The target is a type II toxin-antitoxin system HicB family antitoxin from Phyllobacterium.

Target sequence: MATKHETLPRFEIRPLTEEEGSGYLVEFPDYPGCIADGETPEAALREGRDALKSYIETLKELGRAVPEVGEVYGGQWRQRVPRSLHAALARRADREGVSLNMLATALLAEGLGRKATSD

Starting binder sequence: SLLDIVRDNVKVFEEDGYDVYQVIAPSQDEAGDYYLALRKYLRSKGIKKKEGTRIRLVAEDGKLVVEVRVPR

Backbone model:
């Protein structure tokens, strides 16, 4: 099972083309032009972490816009749920006058042991 | 060609036990292409990536610079 916590933004790895030589290339789609390579996918990721750090630091030093990167978790994700649960959530959200997203957030927080308040 | 630009403009020096190769990139969006061209240039000179080689984007005199540091 993959860990729930990742320390890198999304990345893509491919083998280098024959013209590019041997090894693997890592790219960070959210950071155009930030790439690195290594002999193995793991080595490429290590190089990629260092390359990303220098990319961000250098753009800041030059006063250039850095693509907005939140924490590892951006607060958005896609979840599939059973149709009956989706309908139940939608109906309750409508009755309470809140968005489905707001209701889901409150229920998830309550499930994690955080108190929902009536404030 | 981008390879020709890199060949004609690469800066080479030694620092802290590394052979350092630098080329100015016009923008961050192009930095990856410049890195790949620099990598190709170095391979044509028999300079192979090896353990400890580092790839960086650095600022120098207000310019974006693609830098490869190869351990000596």
């Amino acid at each position: 099972m993959a860990t729930k916590h990742e320390t890198l933004p999304r990345f893509e790895i491919r083998p280098l083309t024959e013209e590019e030589g041997s090894g693997y290339l890592v790219e960070f789609p959210d950071y155009p032009g930030c790439i690195a390579d290594g002999e193995t996918p793991e080595a490429a990721l290590r190089e990629g972490r260092d390359a990303l750090k220098s990319y961000i630091e250098t753009l800041k030093e030059l006063g250039r816009a850095v693509p907005e990167v939140g924490e590892v978790y951006g607060g958005q994700w896609r979840q599939r749920v059973p149709r009956s649960l989706h309908a139940a959530l939608a109906r309750r959200a409508d009755r309470e006058g809140v968005s489905l997203n707001m209701l889901a957030t409150a229920l998830l927080a309550e499930g994690l042991g955080r108190k929902a308040t009536s404030d | 060609s981008l390879l020709d630009i890199v060949r004609d403009n690469v800066k080479v020096f030694e620092e802290d036990g590394y052979d350092v190769y630098q080329v100015i990139a016009p923008s961050q969006d192009e930095a990856g292409d410049y890195y790949l061209a620099l990598r190709k240039y170095l391979r044509s000179k028999g300079i192979k990536k090896k353990e400890g080689t580092r790839i960086r984007l650095v600022a120098e005199d207000g310019k974006l610079v693609v830098e490869v540091r190869v351990p000596r």

All structures and outcomes here are computational predictions, not measurements.

## Mutant 1

How does the starting binder respond to Arg39→Val + Leu64→Phe?

Prediction: It ranks far lower, with no reliable placement on the target. Valine cannot reproduce Arg39's salt bridge to target Asp37, and phenylalanine may crowd target Leu62 and Arg64, where Leu64 rests. Either mutation could be responsible.

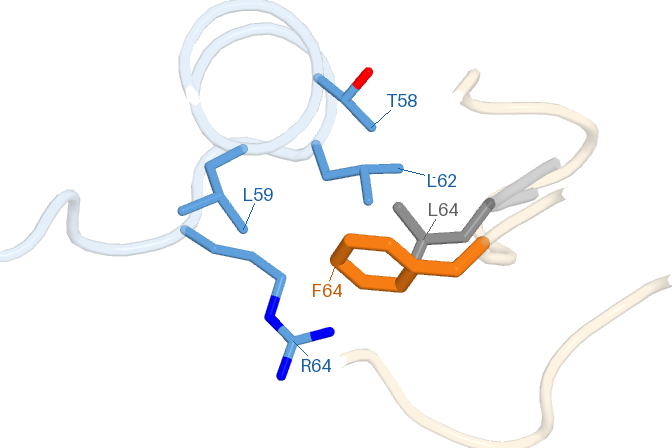
Leu64→Phe near target Leu62 and Arg64, with the old side chain gray, the new one orange and target residues blue. The close-ups each come from a single predicted structure, whose polar contacts are dashed; the text goes by what most predictions agree on, which may be fewer bonds.

## Mutant 2

What does Leu36→Arg + Arg43→Glu + Leu64→Gln do?

Prediction: It is expected to reduce affinity greatly, and no convincing complex emerges. Leucines that lie against target Ile35, Leu62 and Arg64 become polar, while binder Glu43 may repel target Glu19 and Glu20.

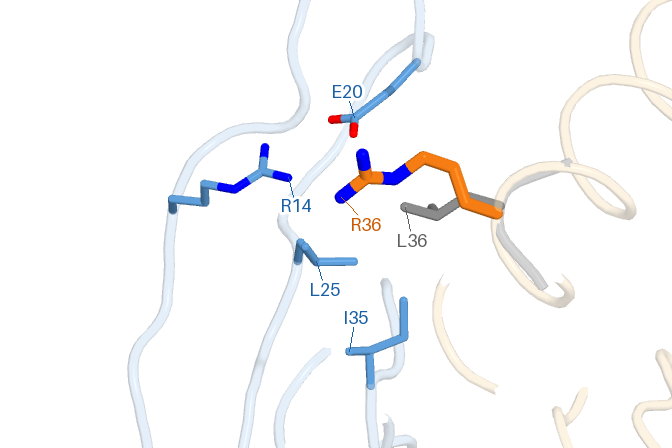
Leu36→Arg, laid onto the earlier pose, near target Glu20, Leu25 and Ile35.

## Mutant 3

Where does Arg39→Lys + Lys49→Phe rank?

Prediction: Far lower. Binder Lys39 keeps the salt bridge to target Asp37 but lacks arginine's hydrogen bonds to the target backbone at Glu20 and Ser22. In the binder's loop, Phe49 removes a positive charge near target Asp37 and Glu47, plausibly weakening their attraction.

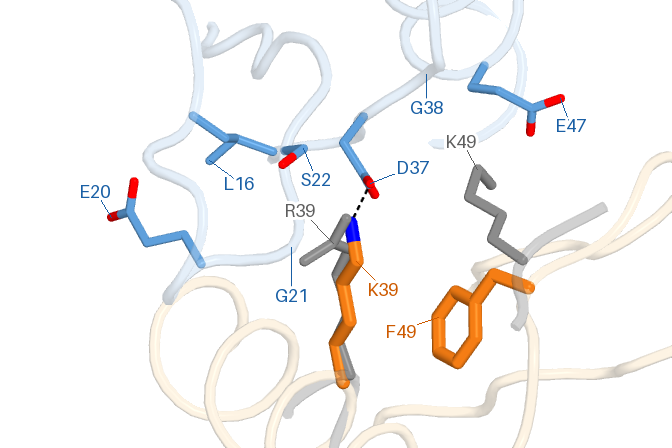
Arg39→Lys + Lys49→Phe near target Glu20, Ser22, Asp37 and Glu47.

## Mutant 4

What follows from Leu36→Asp + Arg54→Met?

Prediction: The mutant ranks far lower, and its position on the target is uncertain. Aspartate puts a charge where leucine meets the hydrophobic target Ile35, and methionine removes a positive charge near target Glu47 and Asp50. Both may be costly.

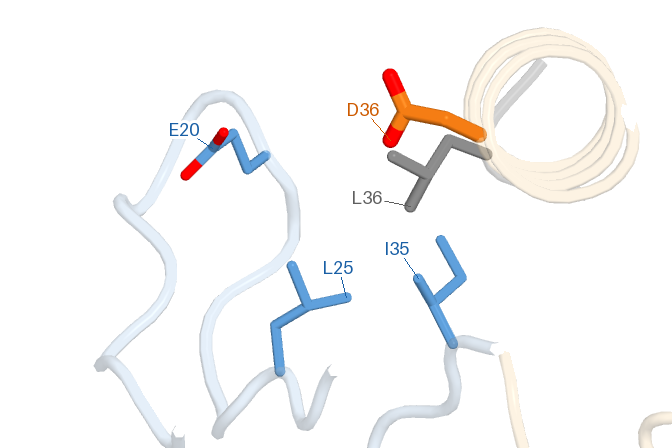
Leu36→Asp beside target Glu20, Leu25 and Ile35.

## Mutant 5

How does Ala31→Ser + Ile55→Leu fare?

Prediction: It ranks higher and becomes the best design so far. In the binder's second helix, serine adds a hydroxyl and hydrogen-bonds to the backbone of target Gly33. In its third strand, Leu55 settles against target Ala36, where isoleucine makes only glancing contacts. Binder Arg43 also gains hydrogen bonds to the target backbone at Glu19 and Glu20. The two mutations' contributions cannot be separated.

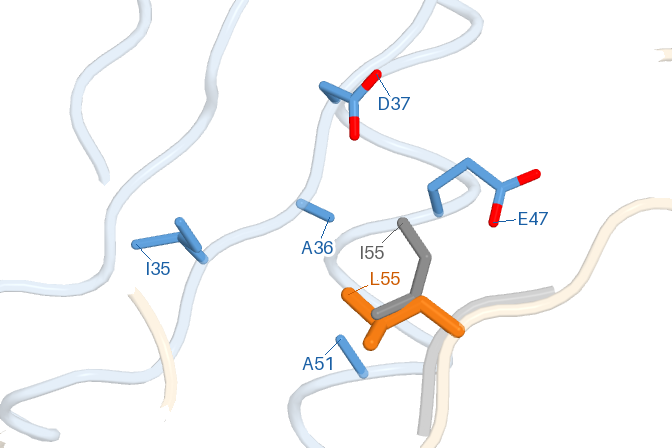
Ile55→Leu beside target Ile35, Ala36 and Ala51.

## Mutant 6

What is the effect of adding Gln28→Pro + Asp33→Ala?

Prediction: The pair is expected to enhance affinity and is carried forward. Like glutamine, binder Pro28 lies against target Tyr55 and Leu59; its rigid, nonpolar ring may suit both this patch and the start of the second helix. Binder position 33 has no lasting contact either way, while Lys49 now leans on target Asp37.

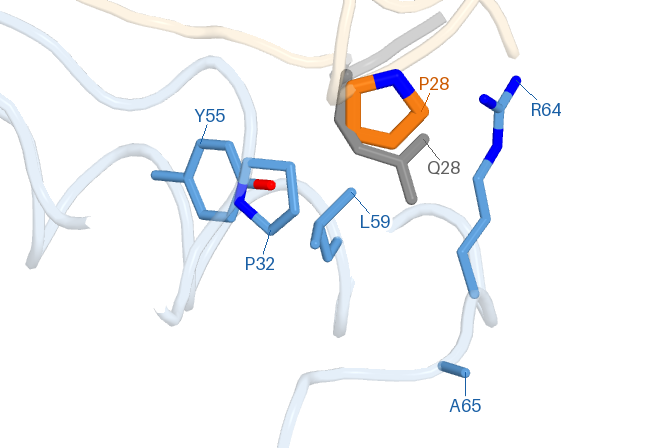
Gln28→Pro beside target Pro32, Tyr55 and Leu59.

## Mutant 7

How does Lys11→Arg + Ser44→Gln compare with the best design so far?

Prediction: It ranks about level and is not kept. Neither position, in the binder's first strand and second helix respectively, consistently touches the target before or after.

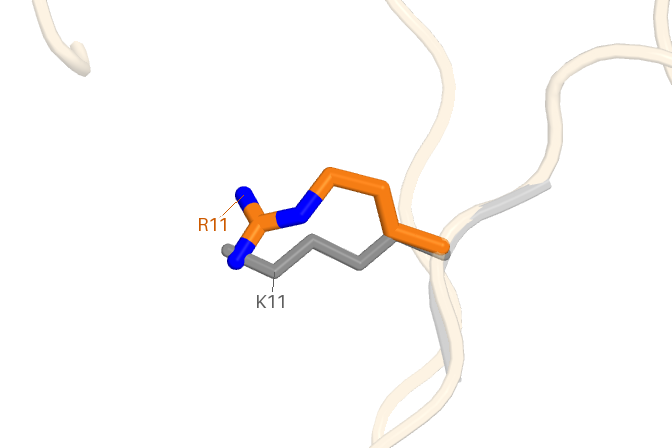
Lys11→Arg, with no target residue close enough to draw.

## Mutant 8

What happens with Ser27→Tyr + Gly32→Leu + Tyr35→Val?

Prediction: The design ranks much lower. Binder Leu32 reaches target Leu25 and Ile35 but loses glycine's backbone hydrogen bond to target Gly33, perhaps because its bulk prevents a close approach. Binder Val35 still meets target Ile35 but gives up tyrosine's packing and hydrogen bond with target Asp37. Binder position 27 stays peripheral.

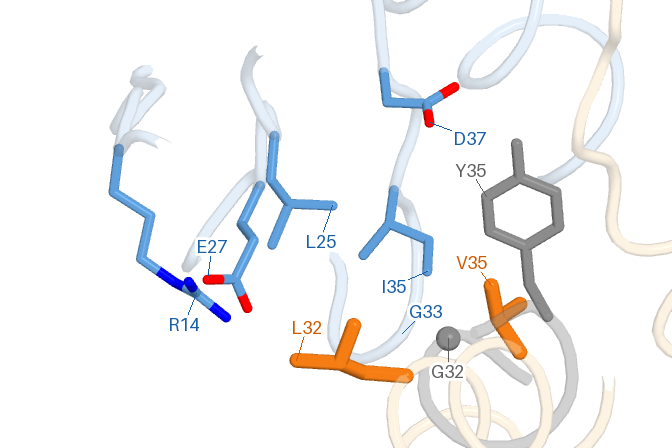
Gly32→Leu + Tyr35→Val near target Leu25, Gly33, Ile35 and Asp37.

## Mutant 9

What does Ser31→Asp + Lys40→Asn + Leu64→Met do?

Prediction: A large reduction in affinity is expected. Binder Asp31 loses serine's hydrogen bond to target Gly33, and neighboring Gly32 loses its own. Binder Asn40 trades a salt bridge to target Glu19 for a hydrogen bond to the Glu20 backbone. Methionine reaches target Tyr55 and Thr58, possibly displacing binder Pro28, which leaves its patch.

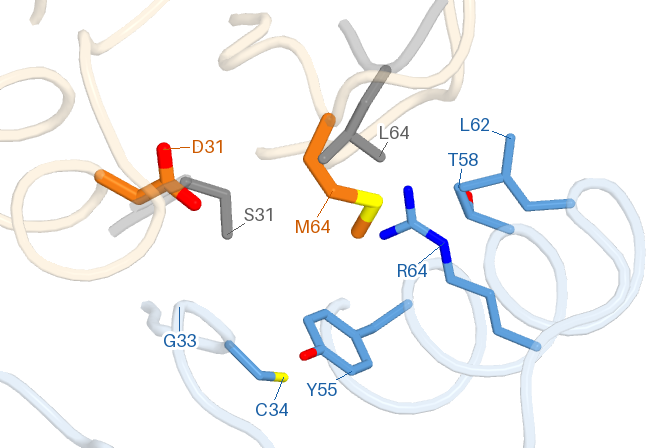
Leu64→Met + Ser31→Asp near target Gly33, Tyr55, Thr58 and Leu62.

## Mutant 10

Where does Val12→Pro + Lys49→Leu rank?

Prediction: Lower. Leucine loses lysine's contact with target Asp37, although binder Arg39 regains a salt bridge there. Binder position 12 makes no stable contact, but proline lacks a backbone NH and could disturb the first strand.

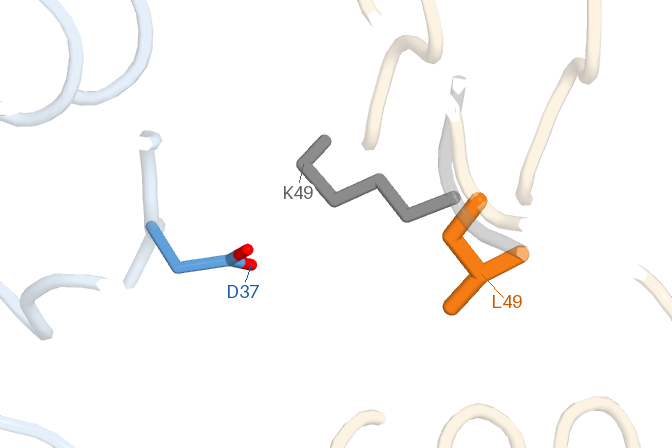
Lys49→Leu beside target Asp37.

## Mutant 11

What comes of Arg39→Lys + Lys63→Arg + Leu64→Ala?

Prediction: The mutant ranks higher, and all three mutations are kept. Binder Arg39 has no persistent contact by this stage, whereas Lys39 lies along target Asp37, forms a salt bridge with it and hydrogen-bonds to the target's Glu20 backbone. Lysine here is therefore not always the liability that mutant 3 might suggest.

In the binder's fourth strand, Ala64 largely withdraws from target Leu62, which position 63 still only grazes. The smaller side chain may make room: binder Pro28 now reaches target Leu62, and the backbone of binder Val58 hydrogen-bonds to target Thr58.

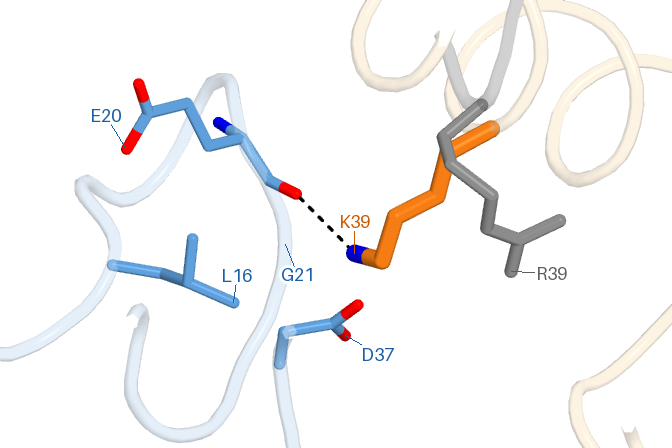
Arg39→Lys near target Glu20 and Asp37.

## Mutant 12

How does Lys40→Tyr + Lys49→His fare?

Prediction: It ranks far lower. In the best design so far, Lys49 makes a salt bridge to target Asp37 and a hydrogen bond to its backbone. Histidine, shorter and mostly neutral, makes neither. That is the likelier cause, since binder position 40 only brushes target Glu19 either way.

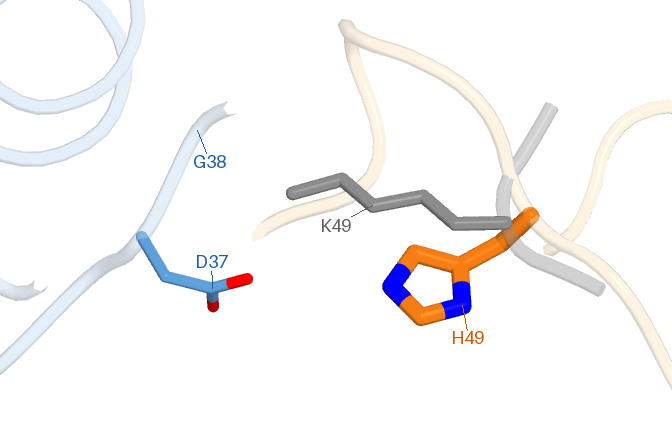
Lys49→His beside target Asp37 and Gly38.

## Mutant 13

What is the effect of Lys49→Phe + Leu55→Val + Leu57→Gln?

Prediction: It is expected to reduce affinity sharply. Phenylalanine loses the bonds to target Asp37, and valine no longer packs against target Ala36. The binder shifts, with polar Gln57 lying against target Gly33 and Ile35, whereas leucine engages the target helix at Ser54, Tyr55 and Thr58.

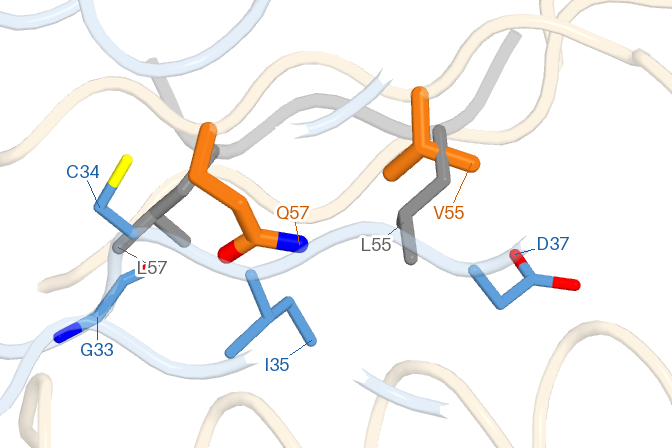
Leu57→Gln + Leu55→Val near target Gly33, Ile35 and Asp37, with the old binder laid onto the new pose.

## Mutant 14

How does Leu55→Ile + Leu57→Ser compare?

Prediction: It ranks far below the best design so far. Binder Ser57 retains a backbone hydrogen bond to target Thr58 but lacks leucine's nonpolar surface for covering target Tyr55 and Thr58. Isoleucine loses the packing against target Ala36, suggesting that shape matters even at equal size.

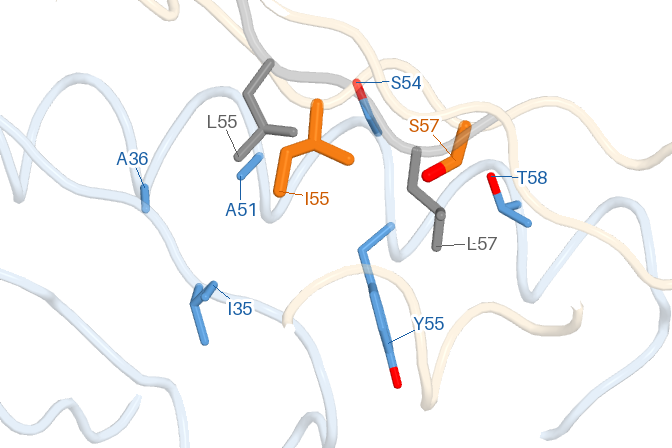
Leu57→Ser + Leu55→Ile near target Ala36, Ser54, Tyr55 and Thr58.

## Mutant 15

What follows from Ser31→Trp + Arg43→Tyr + Gly62→Thr?

Prediction: Expected affinity falls steeply. Tryptophan gains packing against target Cys34, Ala51 and Tyr55 but forfeits the hydrogen bond to target Gly33. Tyrosine loses arginine's bonds to the target backbone at Glu19 and Glu20, and binder position 62 remains marginal. Added bulk apparently does not repay the lost polar contacts.

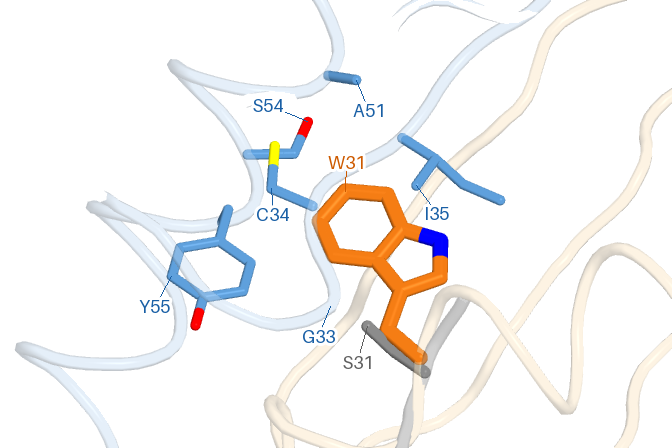
Ser31→Trp among target Gly33, Cys34, Ala51 and Tyr55.

## Mutant 16

Where does Pro28→Gln + Leu55→Ile rank?

Prediction: Much lower. Both mutations restore starting residues. Glutamine keeps contact with target Tyr55 but not Leu59 or Leu62, and binder Lys39 and Arg43 lose their hydrogen bonds to the target backbone. Isoleucine does reach target Ala36 this time, so that contact cannot explain the drop.

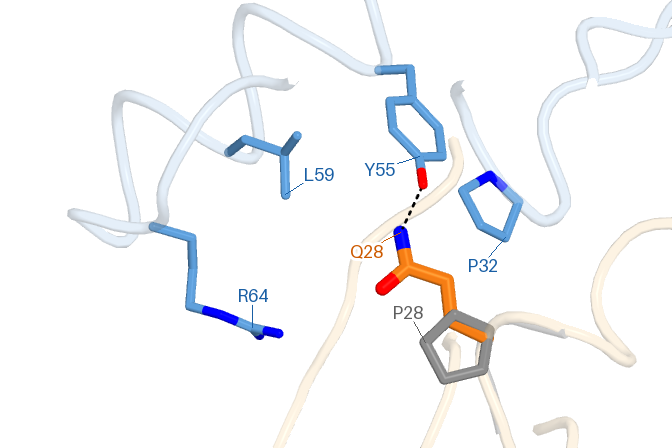
Pro28→Gln near target Tyr55 and Leu59, with the old binder laid onto the new pose.

## Mutant 17

What does Lys39→Arg + Lys40→Asn + Ala64→Leu do?

Prediction: It is expected to reduce affinity. Binder Arg39 keeps lysine's polar contacts but not its packing against target Asp37, and Asn40 stays at the fringe. Binder Leu64 regains target Leu62 as Pro28 loses it, and binder Val58 loses its bond to target Thr58. This fits the idea that alanine leaves useful room.

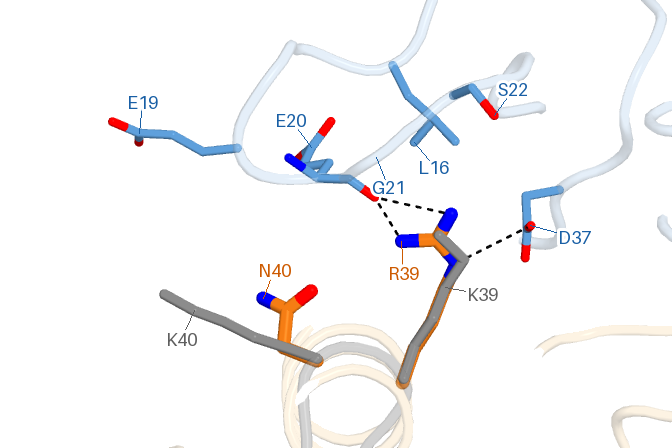
Lys39→Arg + Lys40→Asn near target Glu19, Glu20 and Asp37.

## Mutant 18

What happens with Val58→Phe + Ala64→Ile?

Prediction: The design ranks far lower. Binder Ile64 presses against target Thr58 and Leu62, while Phe58 lacks valine's backbone hydrogen bond to that threonine. Binder Pro28 again loses target Leu62. The larger side chains may hold the binder's sheet away from the target helix.

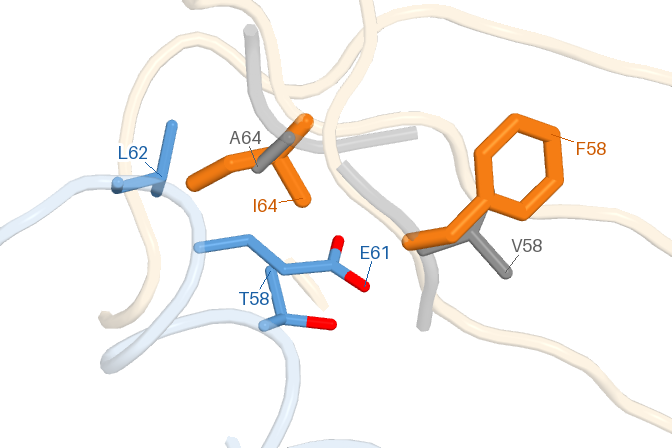
Ala64→Ile + Val58→Phe beside target Thr58, Glu61 and Leu62.

## Mutant 19

How does Leu55→Ala + Leu57→Ile fare?

Prediction: It is expected to reduce affinity greatly. Binder Ile57 preserves leucine's contacts, but Ala55 no longer reaches target Ala36, making it the likelier cause. Binder Lys39 and Val58 also lose their hydrogen bonds to target Glu20 and Thr58, respectively.

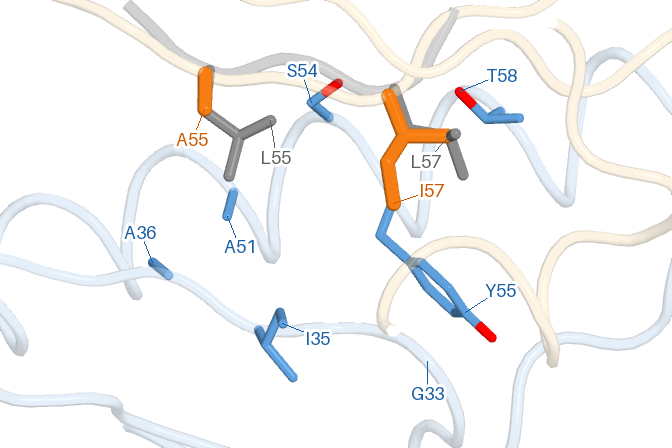
Leu57→Ile + Leu55→Ala near target Ala36, Ser54, Tyr55 and Thr58.

## What the target favors

The best design overall is mutant 11, which ranks far higher than the start and has a confidently predicted interface. It carries Gln28→Pro + Ala31→Ser + Asp33→Ala + Arg39→Lys + Ile55→Leu + Lys63→Arg + Leu64→Ala.

Final binder sequence: SLLDIVRDNVKVFEEDGYDVYQVIAPSPDESGAYYLALKKYLRSKGIKKKEGTRLRLVAEDGRAVVEVRVPR

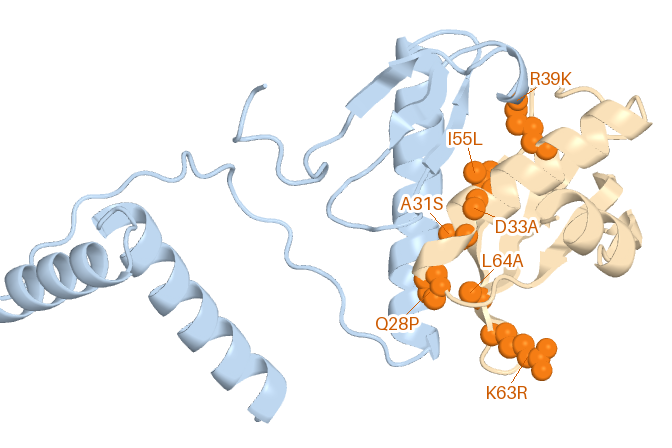
The final complex, with the target pale blue, the binder pale orange and side chains that differ from the start as orange spheres.

Because no mutation is tested alone, preferences at single positions are inferences. Against target Gly33, Ile35 and Asp37, the predictions favor a close-fitting binder helix: small Ser31 and Gly32 for hydrogen bonds to the backbone, Tyr35 for packing and a hydrogen bond, and Leu36 for nonpolar contact. Around the acidic target residues Glu19, Glu20 and Asp37, they favor long, positive side chains, supplied by binder Lys39, Arg43 and Lys49.

The target helix from Ser54 to Leu62 is best met by nonpolar binder Pro28, Leu57 and Ala59, with backbone hydrogen bonds from binder positions 57 and 58 and a small Ala64 alongside. Leucine is favored at binder position 55, over target Ala36.

In the binder, the predictions argue against bulk at positions 31, 32 and 64, charge at 36, polar side chains at 57, shorter or beta-branched ones at 55, and losing the positive charges at 39, 43 and 49.